# Minibinder contacts on a ureidoglycine aminohydrolase cupin domain

A surface that mixes charged groups with small nonpolar patches poses a double problem: a binder has to cover the hydrophobic atoms while replacing the hydrogen bonds that nearby polar groups make with water. Here, acidic side chains and threonines lay among prolines, a leucine and aromatic rings, spread over strands and loops. The target was an (S)-ureidoglycine aminohydrolase cupin domain-containing protein from Actinomycetes, and the design was a 67-residue helical minibinder. All structures and binding outcomes below were computed, and none came from an assay.

Target sequence: MAIVLHRADRAELGAFAPKPTSTTEGQQEALRTVWTSPEGAEAGVWEATPGRFAATREGYHEVCQILSGRATVTPTGGEPVEIGPGDTLVTPAGWTGVWEVHETLRKTYLTIDLPSAPSGS

Starting binder: SLAANNLKRLMKIAKDAGNDDLVEELEELYEELEGADSAEIKAAVLEKYQGASEEDKEIMIKFFLMF

In silico complex, binder last:
Amino acid sequence: MAIVLHRADRAELGAFAPKPTSTTEGQQEALRTVWTSPEGAEAGVWEATPGRFAATREGYHEVCQILSGRATVTPTGGEPVEIGPGDTLVTPAGWTGVWEVHETLRKTYLTIDLPSAPSGS
Amino acid sequence: SLAANNLKRLMKIAKDAGNDDLVEELEELYEELEGADSAEIKAAVLEKYQGASEEDKEIMIKFFLMF
């Protein structure tokens, strides 16, 4: 059985809410889960308004495709990278860094949980 | 779900910090949210975060870093 989210670039997401890690007043984010697997993978769509925030990937990899918008992503201790529509971004498990969203950015994501313990999470 | 896994990670962080009351609160929340998707879990944790003490907020902010 296949699962389809038609027009992920325009689909309605969950409610927008403040992004608590943001250093930009008023930055908001929303997400919509498309699929989860028993193995801890999740596919979905995420969107954020302009602003700056720190992020980590504790215990999982994230592969994402940028659908719209623009941002600069700066790995901790590394060089800034510009991303925009059509780009693939991978932030592997253990990644830390800063996002600066310049234009409201929407991406699909696939997160891949690392095997850490036999838990039912 | 991603948010459910991140909530479990937050419980471990709280336990390692010795904040047993927060661990209990997060465990109750996790059980209440069985079957919820990542957006629902994230919203519920945000509500708890907004009403939390400054001590608890210092731990709980780490949940939001994981996104």

In the starting model, binder L2, N5 and R9 faced an acidic region containing target E42, E58 and D113. Binder helix 3 met target E29, L31 and E42, while helix 4 lay against target P20, T21, A54 and T56. Each mutant was built on, and compared with, the best design at that point, called the baseline.

## Helix 4 and the target loops

The L65Y mutation in helix 4 weakened predicted binding. Binder L65 had rested against target T21 and A54, with its backbone hydrogen-bonded to T56. Tyrosine kept those neighbors and the backbone pairing, and added packing against T56, but a further hydrogen bond to that residue disappeared. Binder R9 also stopped packing against target E58. Accommodating the larger ring may have shifted the binder.

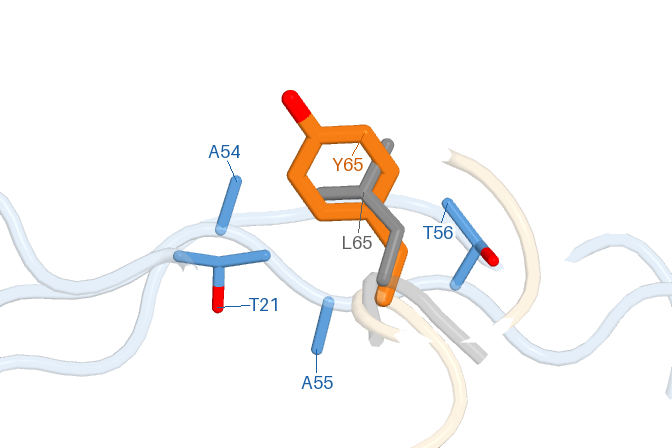
Binder L65Y, with the old side chain in gray, the new one in orange, and target T21, A54, A55 and T56 in blue. These views use one predicted model apiece and draw its polar contacts as dashes; some don't hold up in repeat predictions, and the text doesn't count them.

Y30Q in helix 2, together with F64V in helix 4, had a strongly negative predicted effect. Binder Y30 had made no lasting contact, whereas F64 had covered target P20. The mutant could not be placed reliably on the target. Aromatic rings stack well on proline, so losing F64 was a plausible cause, although Y30Q might also have disturbed the fold.

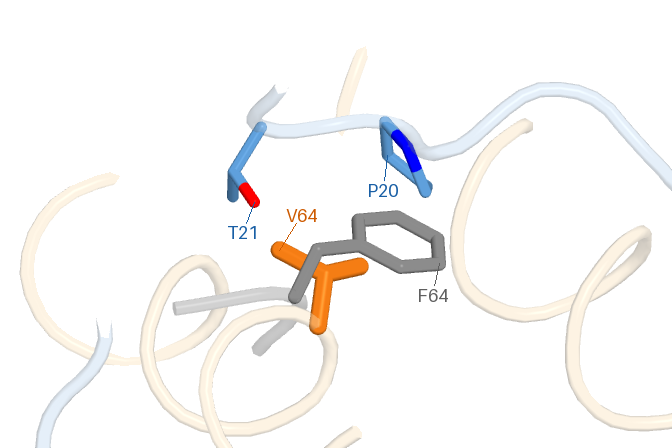
Binder F64V beside target P20 and T21.

## The N-terminus, helix 1 and the acidic region

With L2N in the N-terminal loop, predicted binding was stronger, and this mutant became the baseline. Like leucine, binder N2 lay against target E42 and T111 and hydrogen-bonded to E42 through its backbone, but it no longer reached Y60. An amide may have suited these polar surroundings better than a hydrocarbon, though no new contact accounted for the gain.

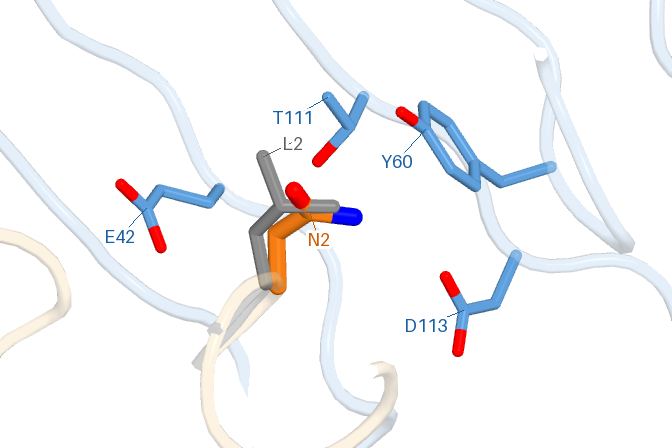
Binder L2N among target E42, Y60, T111 and D113.

The helix 1 mutant N5H underperformed in silico. Histidine preserved the asparagine's hydrogen bond to target D113 and added packing against G40 and D113. Elsewhere, binder L65 settled against target T56, and binder R9 lost its packing with target E58. The extra contact did not help, perhaps because the ring displaced helix 1.

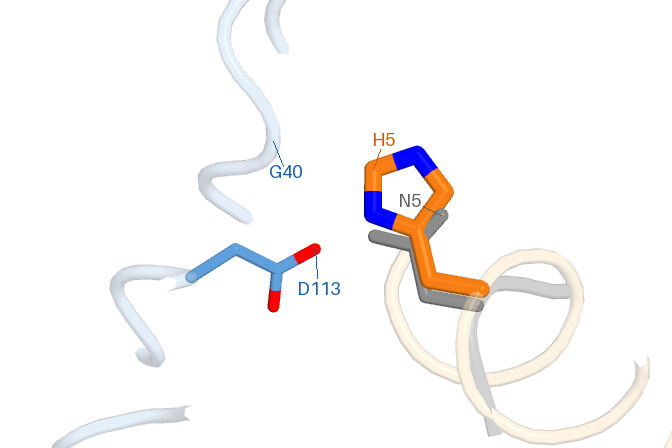
Binder N5H near target G40 and D113.

Pairing S1D at the N-terminus with R9K in helix 1 gave weaker predicted binding. Binder R9 had hydrogen-bonded to the backbone of target E58 and G59 and formed a salt bridge with D113. Lysine held none of these, suggesting that charge alone could not replace arginine's branched hydrogen-bond donor. Binder S1 had only grazed target T36 and E42; aspartate reached Y60 but put a negative charge near D113. Binder N2 also let go of target E42 and T111. Either mutation could have been responsible.

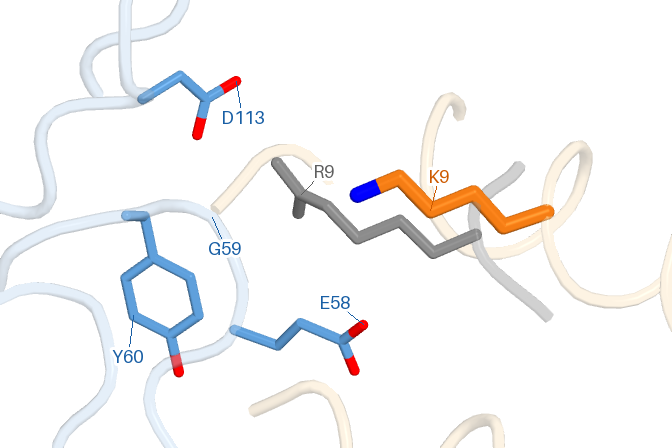
Binder R9K with target E58, G59, Y60 and D113.

N5Y and N6Y in helix 1, combined with L65V in helix 4, made predicted binding much weaker. In the baseline, binder N5 bonded to target D113, N6 skimmed target E58 and Y60, and L65 covered target T21 and A54. No dependable arrangement emerged for the mutant. Adjacent tyrosines may have crowded the interface, but the individual effects could not be separated.

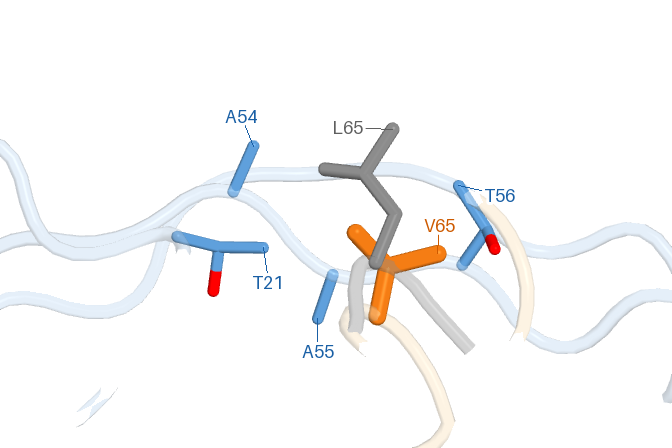
Binder L65V with target T21, A54, A55 and T56.

S1F with R9F left predicted binding essentially unchanged. Binder F9 gave up the arginine's polar network and merely brushed target E58, and binder N2 lost its contacts. Binder F1, however, lay against target Y60 and T111 and made backbone hydrogen bonds to G40, T111 and D113. Binder D37 and A39 also reached target T33, and binder Y49 met target P20. These gains may have offset the losses.

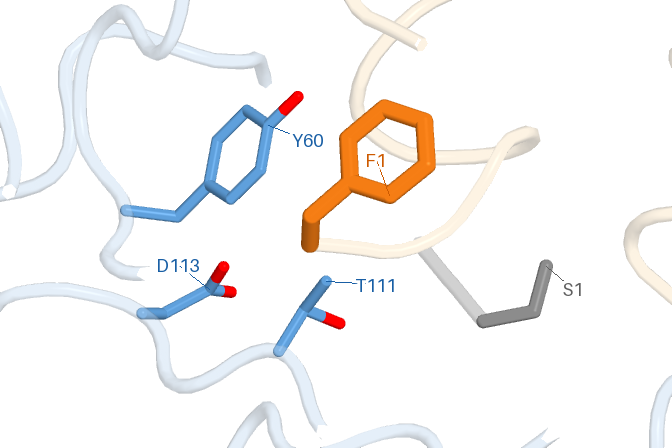
Binder S1F near target Y60, T111 and D113, with the old binder overlaid on the new pose.

For S1D, R9L and the C-terminal mutation F67L, the predicted effect was negative. Binder L9 kept none of the arginine's interactions, and L67 remained as peripheral as the phenylalanine had been. Binder D1 touched target Y60 and bonded to T111 through its backbone, but again sat near acidic D113. Changes elsewhere matched those of the preceding mutant, so aspartate may have compensated less well than phenylalanine for the missing arginine.

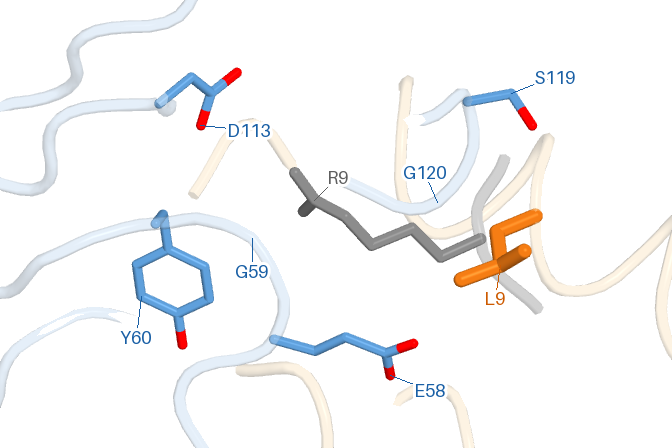
Binder R9L with target residues including E58, G59, Y60 and D113.

## Across the helical face and both termini

The mutant carrying R9Y, S38H and L65W underperformed by a wide margin in silico. It altered helices 1, 3 and 4 at once: binder R9 had bridged to target D113, S38 had hydrogen-bonded to target E42, and L65 had fitted against target T21 and A54. Rings at all these positions may have been too bulky, but the modelled placement was too uncertain to show new contacts.

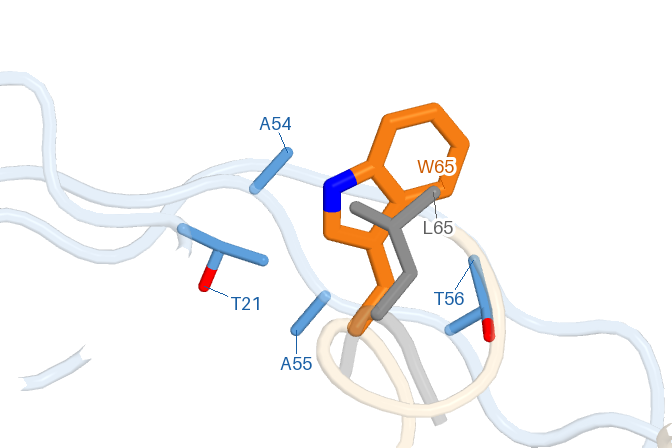
Binder L65W beside target T21, A54, A55 and T56.

Predicted binding weakened with N5Y and K12S, both in helix 1. Binder Y5 leaned on target D113 without the asparagine's hydrogen bond, and neither residue at position 12 engaged the target consistently. Binder R9 gained a salt bridge to target E58 but left G59, while binder N2 left target T111. As with histidine, a ring at position 5 may have unsettled its neighbors, although K12S could have contributed.

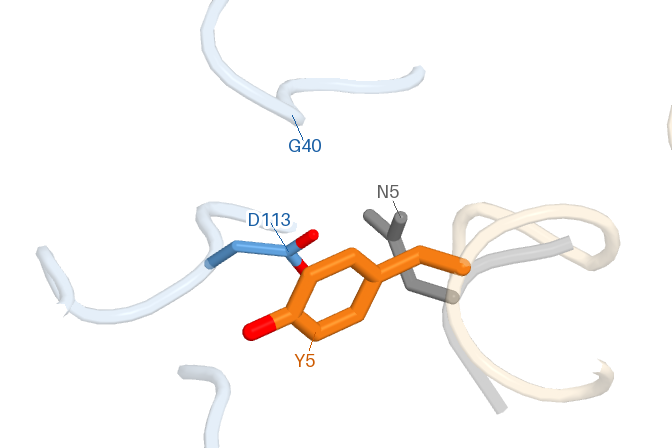
Binder N5Y next to target G40 and D113.

L65V and F67Y, at the C-terminal end, had a neutral predicted effect. The shorter valine lost target T21 and A54 but retained the backbone pairing with T56. Binder position 67, previously only loosely engaged, now rested on target L31 and hydrogen-bonded through its backbone to K19. At the other end, binder S1 gained contacts as N2 and R9 lost some. Valine was therefore tolerated in this setting, possibly because the new contacts compensated.

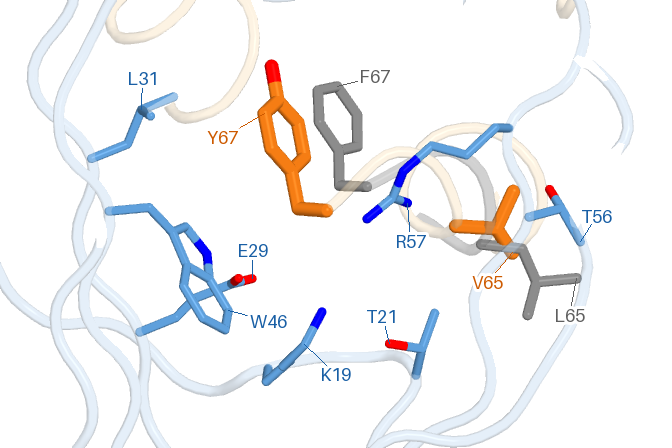
Binder F67Y and L65V with target residues including K19, T21, L31 and T56.

Combining S1K with K12T made predicted binding far weaker. Binder K1 only grazed target E42, and T12, like the lysine it replaced, had no regular partner. Binder N2 slipped from target T111, and binder R9 lost its packing with target E58 and its bond to G59, while contacts appeared at target T33 and P20. These modest shifts did not readily explain so large a drop.

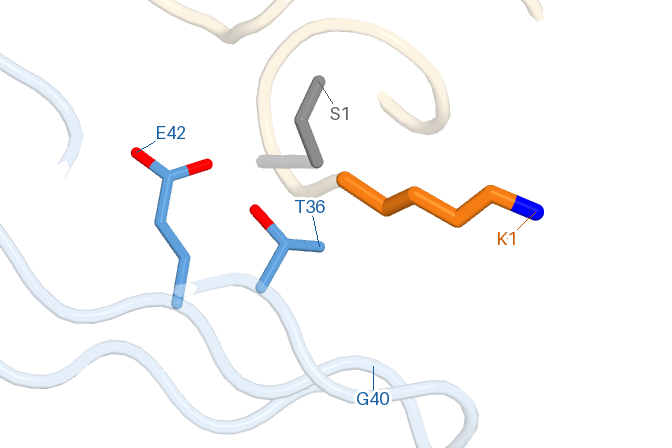
Binder S1K near target T36, G40 and E42.

The mutant with S1Y, E24K in helix 2 and K62H in helix 4 outperformed the baseline in silico and replaced it. Whereas serine had hardly engaged the target, binder Y1 nestled among target W46, E62, K107 and Y109. It hydrogen-bonded to E62 and K107, and through its backbone to T111. A ring bearing a hydroxyl suited this mixture of aromatic and charged groups. Binder N2 released target E42 and T111, while binder K42, Y49 and L65 gained packing with target E29, P20 and T56, respectively. Binder positions 24 and 62 had no persistent contacts before or after, but could have acted through charge or folding, so tyrosine could not take sole credit.

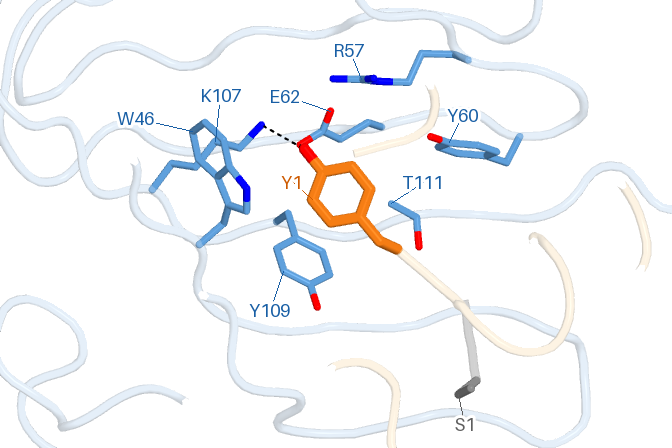
Binder S1Y with target residues including W46, E62, K107 and Y109, with the old binder overlaid on the new pose.

I61V in helix 4 made little difference to predicted binding and was not kept. Isoleucine had lain across target P20 and T21, whereas valine, one carbon smaller, only just reached T21. Binder Y1 gained a backbone hydrogen bond to target Y109. The lost packing was apparently either minor or balanced elsewhere.

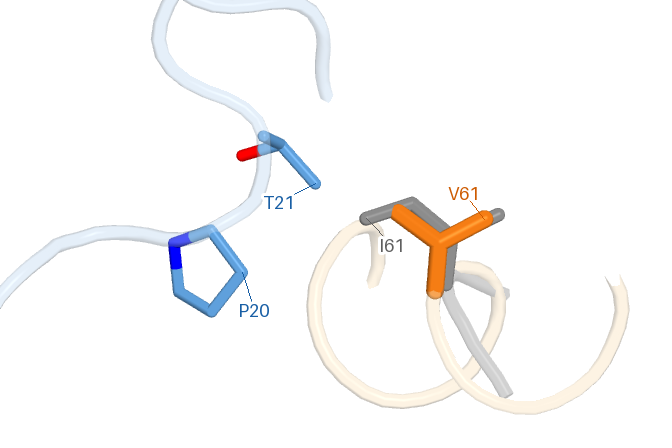
Binder I61V beside target P20 and T21.

At the two termini, Y1M and F67S had a positive predicted effect, and both entered the baseline. Binder M1 gave up the tyrosine's network for glancing contact with target L31, E42, Y109 and T111. Binder F67 had by then been resting on target L31 with a backbone bond to K19; serine only skimmed K19 and E29. Binder K42 also moved near the like charge of target K19, and binder L65 lost its packing with target T56. The contacts did not explain this improvement.

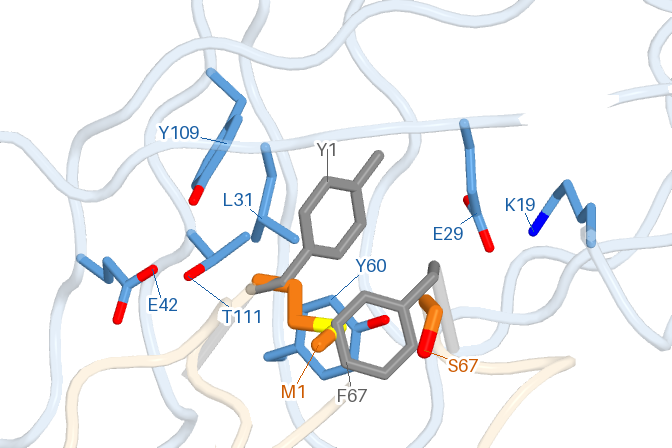
Binder Y1M and F67S with target residues including K19, E29, L31, E42, Y109 and T111.

## Helix 1 at the interface rim

Predicted binding was weaker with K12R. Neither lysine nor arginine held a stable contact with the target, and the only addition was packing between binder N5 and target D113. The positive charge was preserved, so side-chain shape may have mattered, but the interface offered no clear reason.

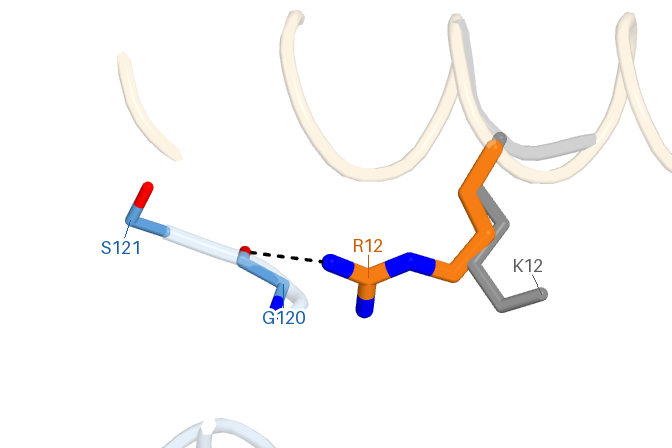
Binder K12R with target G120 and S121.

K12H underperformed heavily in silico. Histidine likewise found no lasting partner, and contacts elsewhere were unchanged. It is mostly uncharged and less favorable in a helix than lysine, which suggested an indirect cost through electrostatics or helix stability.

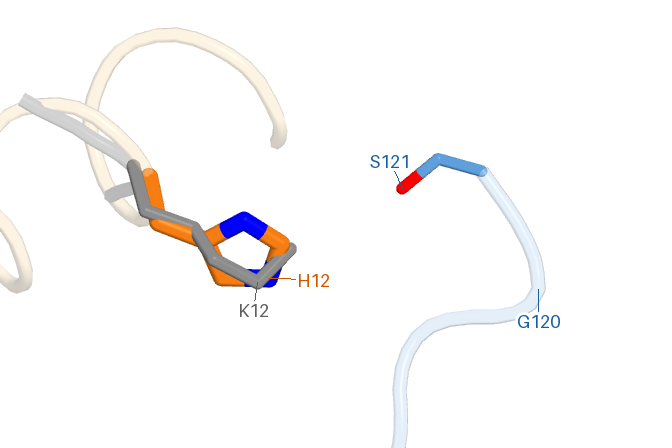
Binder K12H shown with target G120 and S121.

## The N-terminal loop and helix 4

For N2R, the predicted effect was strongly negative. In this baseline, binder N2 hydrogen-bonded to the backbone of target G40. Arginine instead formed a salt bridge with target E42 and lay along Y60 and T111, while binder D37 and A39 reached target T33. However, binder R9 lost its salt bridge to target D113. The long side chain may have gained its contacts at the expense of helix 1's position.

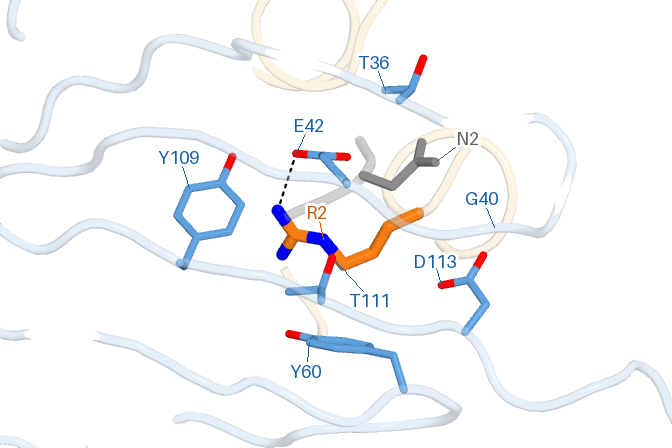
Binder N2R among target residues including G40, E42, Y60, T111 and D113.

N2L together with L65E weakened predicted binding. Binder L2 exchanged the hydrogen bond to target G40 for packing against T36, G40 and E42 and a backbone bond to D113. Binder E65 kept its backbone pairing with target T56 but left T21 and A54, a patch probably ill suited to a carboxylate. Binder M1 gained contacts and K42 moved away from target K19, yet the salt bridge from binder R9 to target D113 again broke. Either mutation could have carried the cost.

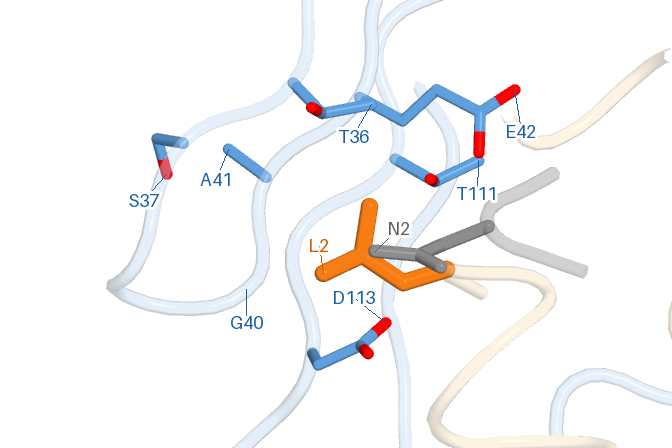
Binder N2L with target residues including T36, G40, E42 and D113.

## The whole interface

The best design carried S1M, L2N, E24K, K62H and F67S relative to the start, and its predicted binding was far stronger, with a confidently modelled interface.

Best binder: MNAANNLKRLMKIAKDAGNDDLVKELEELYEELEGADSAEIKAAVLEKYQGASEEDKEIMIHFFLMS

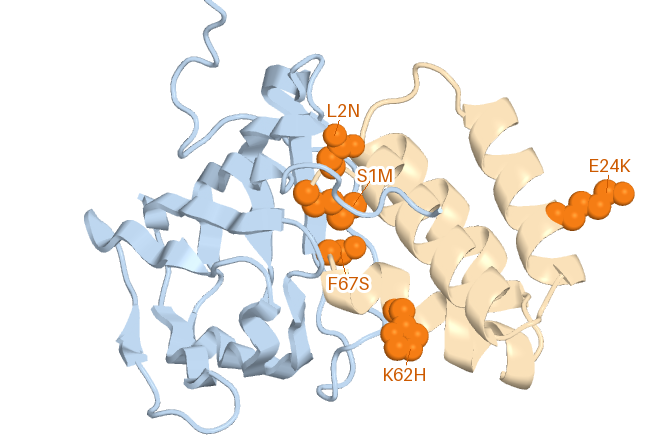
The final complex, with the target in pale blue, the binder in pale orange and side chains that differ from the start as orange spheres.

Around the target's acidic region, the predictions favored well-placed polar groups: asparagine at binder position 2 for the G40 backbone, asparagine at 5 for D113, and arginine at 9 spanning E58, G59 and D113. Losing that arginine was tolerated only in the S1F and R9F mutant. On helix 3, binder S38 bonded to target E42, A39 fitted against target L31, and K42 paired with target E29, though none was tested alone.

The other side of the modelled interface used hydrophobic side chains. Binder L46, Y49, I61 and F64 surrounded target P20, and L65 covered target T21 and A54. The backbones of binder L65 and M66 bonded to target T56 and Y60, respectively. Valine was acceptable at 61, and at 65 alongside F67Y.

The predictions also favored keeping lysine at binder position 12 and an uncharged residue at position 1. They argued against arginine at 2 and rings at 5 or 65 and, less certainly because other mutations were present, against shrinking F64 or putting a charge at 65. Extra contacts alone were a poor guide to predicted binding, particularly when they came at the expense of the network around binder R9.